Mutational analysis of a nanobody modelled against ribonuclease HII

The target is ribonuclease HII from a Bacillota bacterium, possibly a single domain of it.

Target sequence: MAKWQLEQELMNNGFTLVGGCDEVGRGPLAGPVVAAVTVFKDCRLEGLRDSKRLADKRRRQLSREICAQAVAVGIGVVQNETIDRVNILEATRLAMLSAWRHLHTKAGYLLIDAVDLPSLEGVVPCRSLVRGDQHCASIAAASIIAKVYRDKLMQHYHRLYPMYGFAANKGYPTAEHRAALQEHGPSPIHRRSFNGVETK

Starting nanobody, numbered sequentially like the target: QVQLVESGGGLVQPGGSLRLSCAASGSFSSVRYVGWYRQAPGEQRESVASMDDDGNIYYADSVKGRFTISRDNAKNTVALQMNSLKPEDTAVYYCHAFIELRGELRSYWGQGTQVTVSS

Predicted starting complex, target first:
């Protein structure tokens, strides 16, 4: 389970609002990358862990509880066209920055999963943590929000492009998704710069 | 500005029923979750029932089979039908909504409605 230890230490040291930031969707062949920032004033929510280790029902329940406890939750979405134009790392940074900028209440310290955000230097104290979603509850909360949000987007895209299996695979390179790419070619939401997406 | 207003609370005997209603007003893009929390004196606020925008429904174990959440999108209302009420259901019940607006997901709470189950 992710813990509140670092967040509590920061709050004890005068950072009354602590944020966690994470993204979902770096690996898929299709769809956007989505980032979230979750801002907290206390450390009471239990059961947080990285979003991929949670059953879907539990993840949705925790998403509701995160929203009930958080001071603010920001979302950033960066589409496949931008991912192709810049690259997945810079697109992830853009999504995280967008999530930050959407907040009506900013955190005084931001904990980020694995990715540095140079655009926030001098704006807010930040700390990037390897596997932060496994260790920090605020980052785990952001991963859950981002995952629930992105999964809903991919369910919408499944209704538009049902041949690729997006409802189940969420755009990830499963055998069925690769077979659909071979048969039908890429959809408008495929990341054409990613290996295996252009069929010929 | 979003406002949530609860109604339908009151005093009821054990085994009785009540129907709570929550009306939402104001400007918003979409409602991601809506549901009910409750808080008894001296206790933490707890989740009772919720519904997401896909229609998935969640109930606390203590109320499963007795409470039913429903939503009327045309009226912007959510209801909680509470059957087979027990004294331990006594609490202030709060409507809660998680709403997306301009790239932000925001939590809104009603002021609460008292439910008292006693003879």
């Amino acid at each position: 389970m992710a813990k509140w230890q670092l967040e509590q230490e920061l709050m004890n040291n005068g950072f009354t609002l602590v944020g966690g930031c994470d993204e979902v969707g770096r690996g898929p062949l299709a769809g956007p990358v989505v980032a979230a920032v979750t801002v907290f004033k206390d450390c009471r929510l239990e059961g947080l862990r990285d979003s991929k280790r949670l059953a879907d029902k539990r993840r949705r329940q925790l998403s509701r509880e995160i929203c009930a406890q958080a001071v603010a939750v920001g979302i950033g979405v960066v589409q496949n066209e931008t991912i192709d134009r810049v690259n997945i790392l810079e697109a992830t940074r853009l999504a995280m920055l967008s999530a930050w900028r959407h907040l009506h209440t900013k955190a005084g310290y931001l904990l980020i999963d694995a990715v540095d955000l140079p655009s926030l230097e001098g704006v807010v104290p930040c700390r990037s943590l390897v596997r932060g979603d496994q260790h920090c509850a605020s980052i785990a909360a952001a991963s859950i929000i981002a995952k629930v949000y992105r999964d809903k987007l991919m369910q919408h895209y499944h209704r538009l492009y049902p041949m690729y299996g997006f409802a189940a695979n969420k755009g990830y390179p499963t055998a069925e998704h690769r077979a659909a790419l071979q048969e039908h070619g890429p959809s408008p939401i495929h990341r054409r710069s990613f290996n295996g997406v252009e069929t010929k | 500005q979003v406002q949530l207003v609860e109604s339908g609370g009151g005093l009821v005997q054990p085994g009785g029923s009540l129907r709570l209603s929550c009306a939402a007003s104001g400007s918003f893009s979409s409602v991601r979750y809506v549901g009910w929390y409750r808080q008894a004196p001296g206790e933490q606020r707890e989740s009772v029932a919720s519904m997401d925008d896909d229609g998935n429904i969640y109930y606390a174990d203590s109320v499963k089979g007795r409470f039913t959440i429903s939503r009327d999108n045309a009226k912007n209302t959510v209801a909680l039908q509470m059957n087979s009420l027990k004294p331990e259901d006594t609490a202030v019940y709060y409507c809660h909504a998680f709403i997306e607006l301009r790239g932000e997901l925001r939590s809104y709470w009603g002021q609460g409605t008292q439910v008292t189950v006693s003879s």

All structures and binding outcomes here are computed from modelled complexes, not measured.

In the first step, R32M/Y58H is examined. Predicted binding is diminished by it. In CDR1, Arg32 packs on target Tyr149 despite lying near the like-charged Lys152, whereas Met32 only grazes these residues and Val148. In CDR2, His58 brushes target Gln61 and Arg64, where Tyr58 has no steady contact. The lost packing may be responsible, and the starting design remains the template.

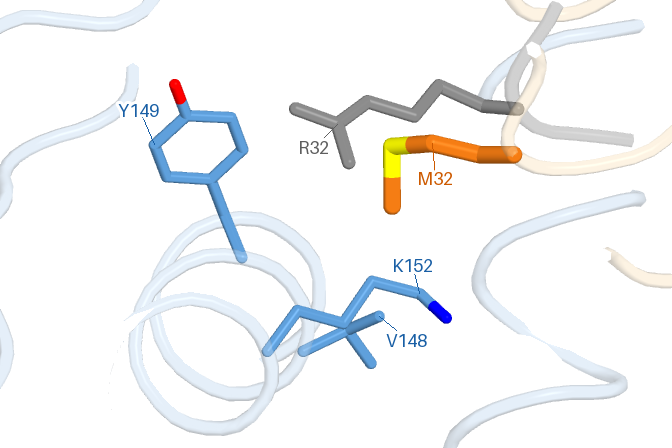
R32M beside target Val148, Tyr149 and Lys152, with the old side chain gray, the new one orange and target residues blue. These views use one predicted model apiece and draw its polar contacts as dashes; the text counts only contacts that most of the models share.

The short version for S50R/D54Y: likely much worse binding. In the template's CDR2, Ser50 hydrogen-bonds to target Arg64 and Asp54 forms a salt bridge with target Lys152. The variant has no reliable pose, plausibly because it adds positive charge and removes negative charge opposite basic helices.

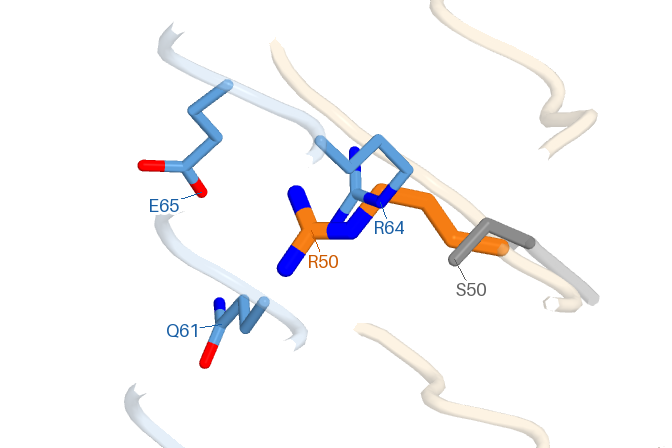
S50R, overlaid on the template pose, near target Gln61, Arg64 and Glu65.

The E104T variant is assessed next and is predicted to bind about as strongly as the template. In CDR3, Glu104 packs on target Leu103 and His104 and hydrogen-bonds to the latter. Thr104 keeps the histidine packing and bonds to the target His102 backbone instead. The exchange appears even, and the template is retained.

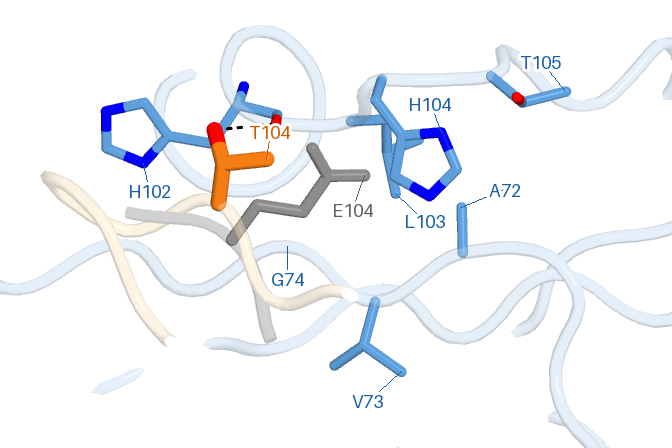
E104T near target Ala72 to Gly74 and His102 to Thr105.

Once Y33F/S50D is introduced, the modelled interaction weakens sharply. Binder Tyr33 and Ser50 both contact target Arg64 in the template, but the variant cannot be placed with confidence. Aspartate would seem to complement arginine, so charge alone does not explain this. Either the lost tyrosine hydroxyl or a poorly accommodated carboxylate could be responsible.

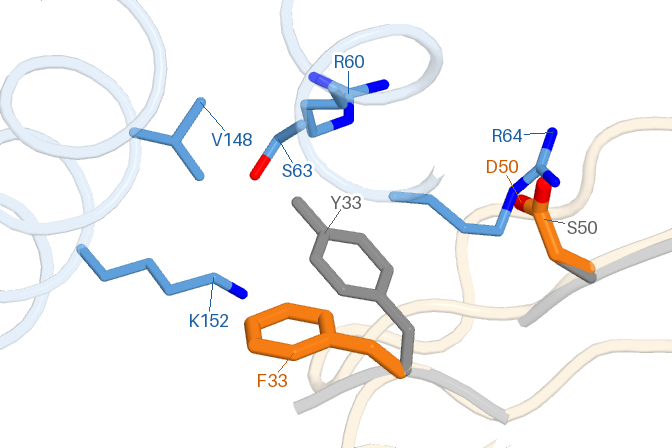
Y33F/S50D, overlaid on the template pose, near target Arg60, Ser63, Arg64, Val148 and Lys152.

With Y58W/S107Y, the binder is expected to grip the target far worse. Tyr58 has no steady contact to lose, while Ser107 in CDR3 hydrogen-bonds to the backbone of target Cys67. Both replacements are bulkier and might crowd the interface, although no dependable pose emerges to show this.

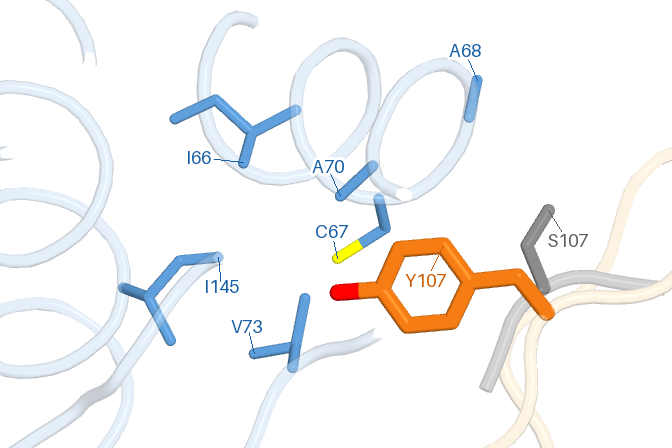
S107Y, overlaid on the template pose, near target Ile66, Cys67, Ala68, Ala70, Val73 and Ile145.

Relative to the template, D54Q makes the predicted interaction much weaker. Glutamine is polar but neutral, so it cannot reproduce the salt bridge from binder Asp54 to target Lys152, and the complex becomes uncertain. This single mutation suggests that the short acidic side chain is important.

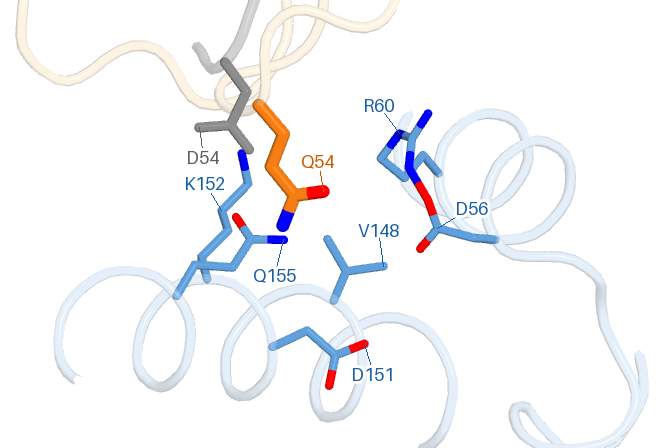
D54Q, overlaid on the template pose, near target Asp56, Arg60, Val148, Asp151, Lys152 and Gln155.

Here D53N/R106Y is examined. Computed binding is greatly diminished by it. In the template, Asp53 of CDR2 also pairs with target Lys152, and Arg106 of CDR3 packs on target His104. The variant yields no credible pose. Neutralizing another partner of the lysine is a reasonable explanation, though Tyr106 may contribute.

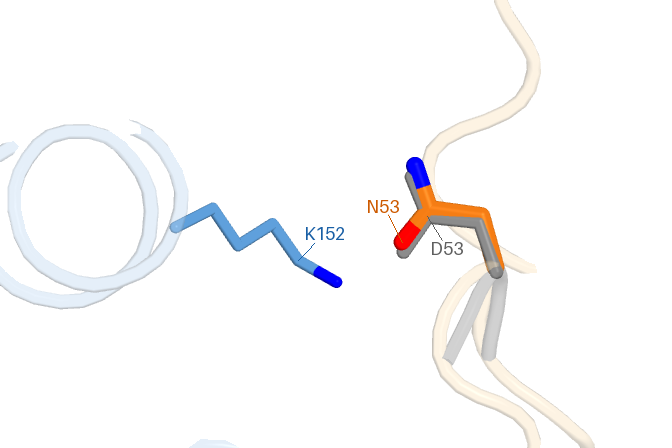
D53N, overlaid on the template pose, beside target Lys152.

The short version for N56I/Y58D: likely better binding. Position 56 of CDR2 only skims target Arg60, whether it is asparagine or isoleucine. Asp58, however, forms a salt bridge with target Arg64 that tyrosine cannot make, and binder Arg32 no longer lies close to Lys152. The new charge pair is the likeliest cause, though it is not tested alone. This variant becomes the template.

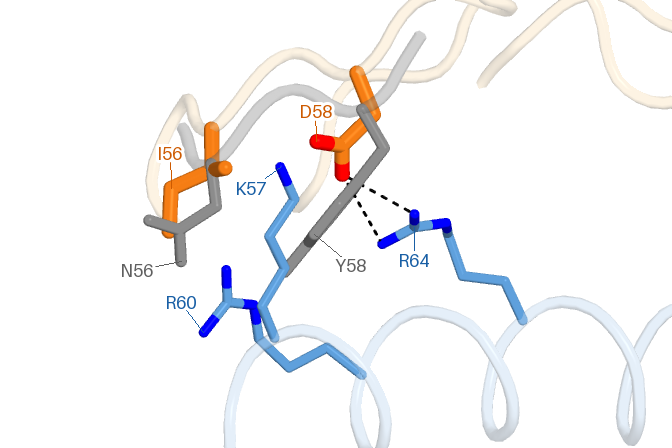
N56I/Y58D near target Lys57, Arg60 and Arg64.

Assessed for target binding, the R32G/L105M variant is predicted to bind less strongly than the template. Gly32 has no side chain to pack on target Tyr149. In CDR3, Met105 keeps the leucine's backbone bond to target Val73 and its packing on Val73 and Ile75, but exchanges Cys67 for Tyr149. The salt bridge from binder Asp54 to Lys152 also disappears, so several losses may contribute.

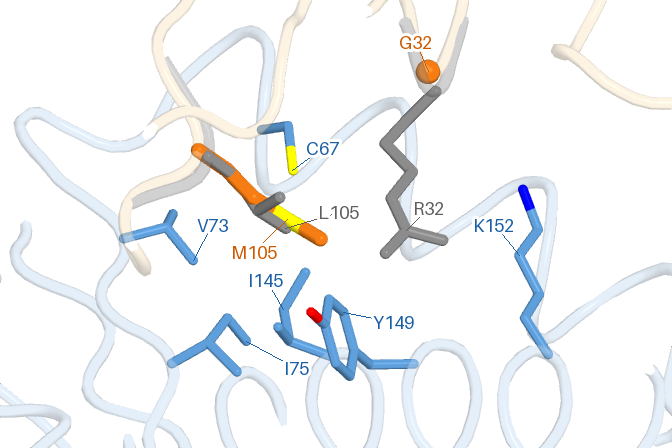
R32G/L105M near target Cys67, Val73, Ile75, Ile145, Tyr149 and Lys152.

Once D52N/D58Y is introduced, the predicted interaction weakens greatly. Restoring Tyr58 removes the salt bridge to target Arg64, while Asn52 neutralizes an aspartate that lightly touches target Arg60 and Lys152. No convincing pose remains. The starting design accommodates Tyr58, which suggests that the loss of Asp52 also matters.

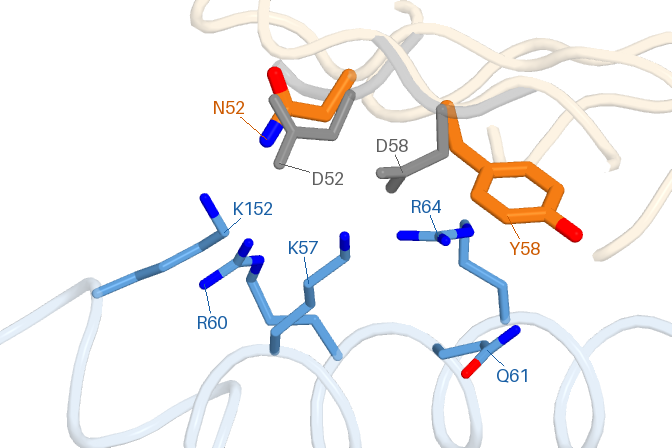
D52N/D58Y, overlaid on the template pose, near target Lys57, Arg60, Gln61, Arg64 and Lys152.

With F98L, the binder is expected to grip the target better. Both side chains pack on target Cys67 from CDR3, and the differences lie elsewhere. Binder Asp54 gains a salt bridge to target Arg159 and Asp58 gains one to Arg60, while binder His96 leaves target Ala68. The smaller leucine may let the nanobody settle more favorably against the basic helices. It is carried into the template.

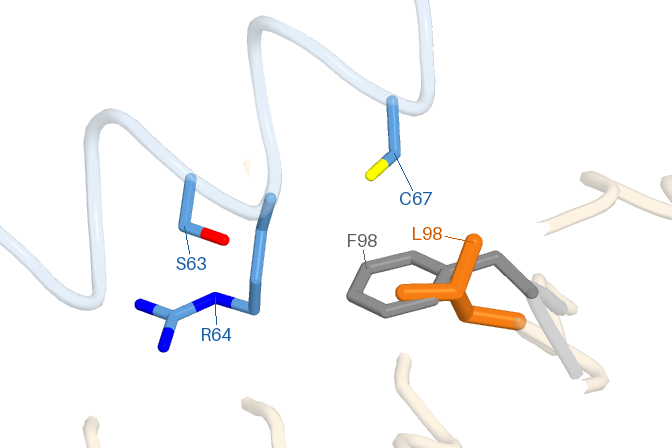
F98L beside target Ser63, Arg64 and Cys67.

Relative to the template, R102G makes the modelled interaction neither clearly stronger nor weaker. Arginine and glycine alike make only glancing contact with target His102, so this CDR3 side chain seems to add little. The template keeps Arg102.

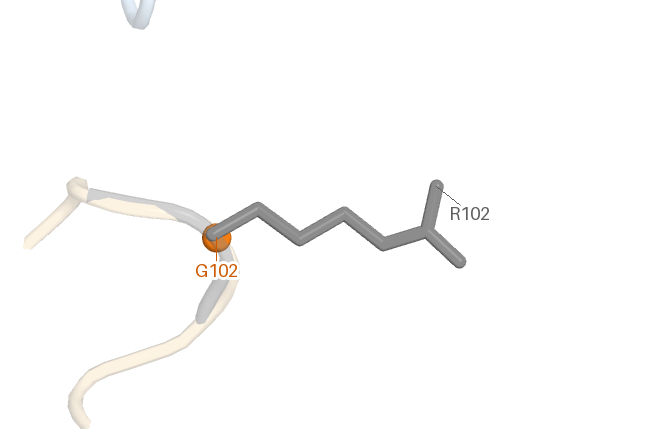
R102G, with no target residue near enough to be drawn.

Here Y33T/E104D is examined. Predicted binding is essentially unaffected by it. Thr33 packs on target Arg64 as tyrosine does, so an aromatic ring seems dispensable. The shorter Asp104 keeps only the packing on target His104, losing the glutamate's hydrogen bonds. A new bond from the binder Arg102 backbone to target His102 may compensate. Neither mutation is adopted.

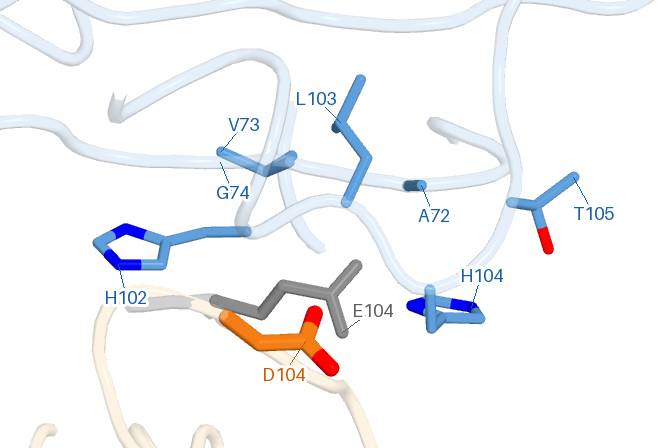
E104D near target Ala72 to Gly74 and His102 to Thr105.

The short version for R32Y/E100N: likely better binding. Tyr32 packs on both target Tyr149 and Lys152, offering a neutral ring where arginine brings positive charge to a basic surface. In CDR3, Asn100 preserves the glutamate's hydrogen bond to Tyr149 but not its packing. Binder Leu98 gains contact with target Arg64, and Ser107 loses its bond to Cys67. The tyrosine plausibly helps, though the mutations are not separated. Both enter the template.

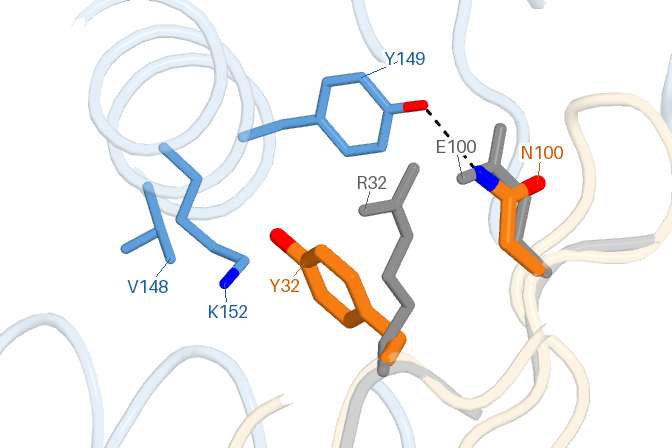
R32Y/E100N beside target Val148, Tyr149 and Lys152.

When L98F/R102Q is assessed, the variant is predicted to bind far less strongly than the template. Phe98 keeps target Cys67 but trades Arg64 for Val73, and Gln102 loses the faint contact with target His102. Binder His96 and Trp109 pack on target Ala68, while binder Tyr59 and Asp61 lose their bonds to target Lys57. Given the earlier single mutations, the larger ring is the likelier cause, perhaps by shifting the binder.

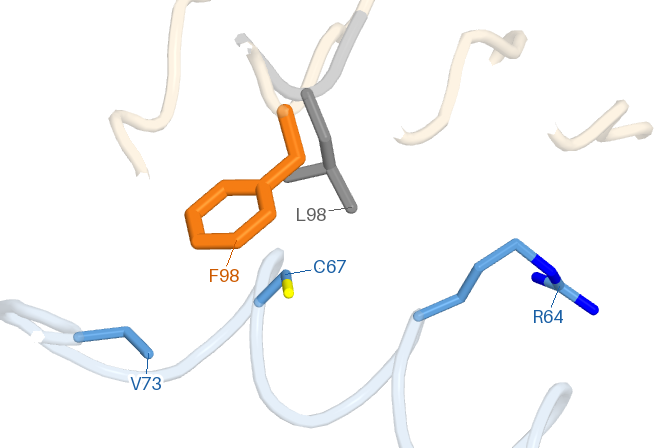
L98F beside target Arg64, Cys67 and Val73.

The best design overall carries R32Y/N56I/Y58D/F98L/E100N. It has a confidently modelled interface and is predicted to bind far better than the start.

Final sequence: QVQLVESGGGLVQPGGSLRLSCAASGSFSSVYYVGWYRQAPGEQRESVASMDDDGIIDYADSVKGRFTISRDNAKNTVALQMNSLKPEDTAVYYCHALINLRGELRSYWGQGTQVTVSS

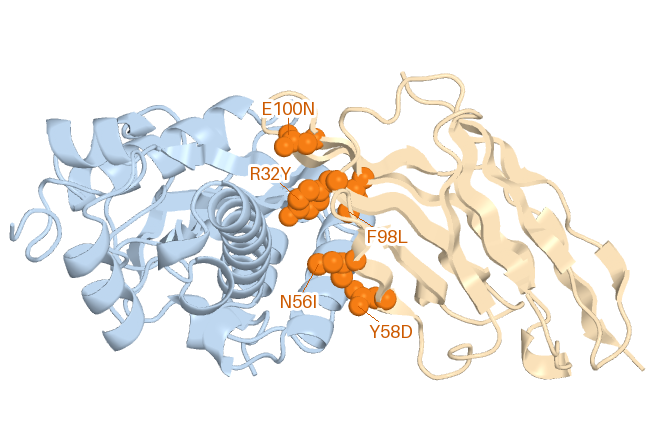
The final complex, with the target pale blue, the binder pale orange and side chains differing from the start as orange spheres.

The predictions favor an acidic CDR2 facing the target's basic helices. Binder Asp52, Asp53 and Asp54 pair with target Lys152, Asp54 also reaches Arg159, and Asp58 bridges Arg60 and Arg64. Nearby, binder Ser50 and Tyr33 contact Arg64, and Asp61 pairs with Lys57. Target Tyr149 appears to suit an aromatic residue at binder position 32 and a hydrogen-bonding one at 100.

In CDR3, the models prefer leucine to phenylalanine at 98, against target Cys67. Binder Gly103 and Leu105 pair through their backbones with the target strand at Ile75 and Val73, which the leucine also covers. Positions 102 and 104 appear tolerant. The changes to avoid are neutralizing the CDR2 aspartates, especially Asp54, and, on the evidence of paired mutations only, charging position 50, enlarging 107 or losing the packing at 32.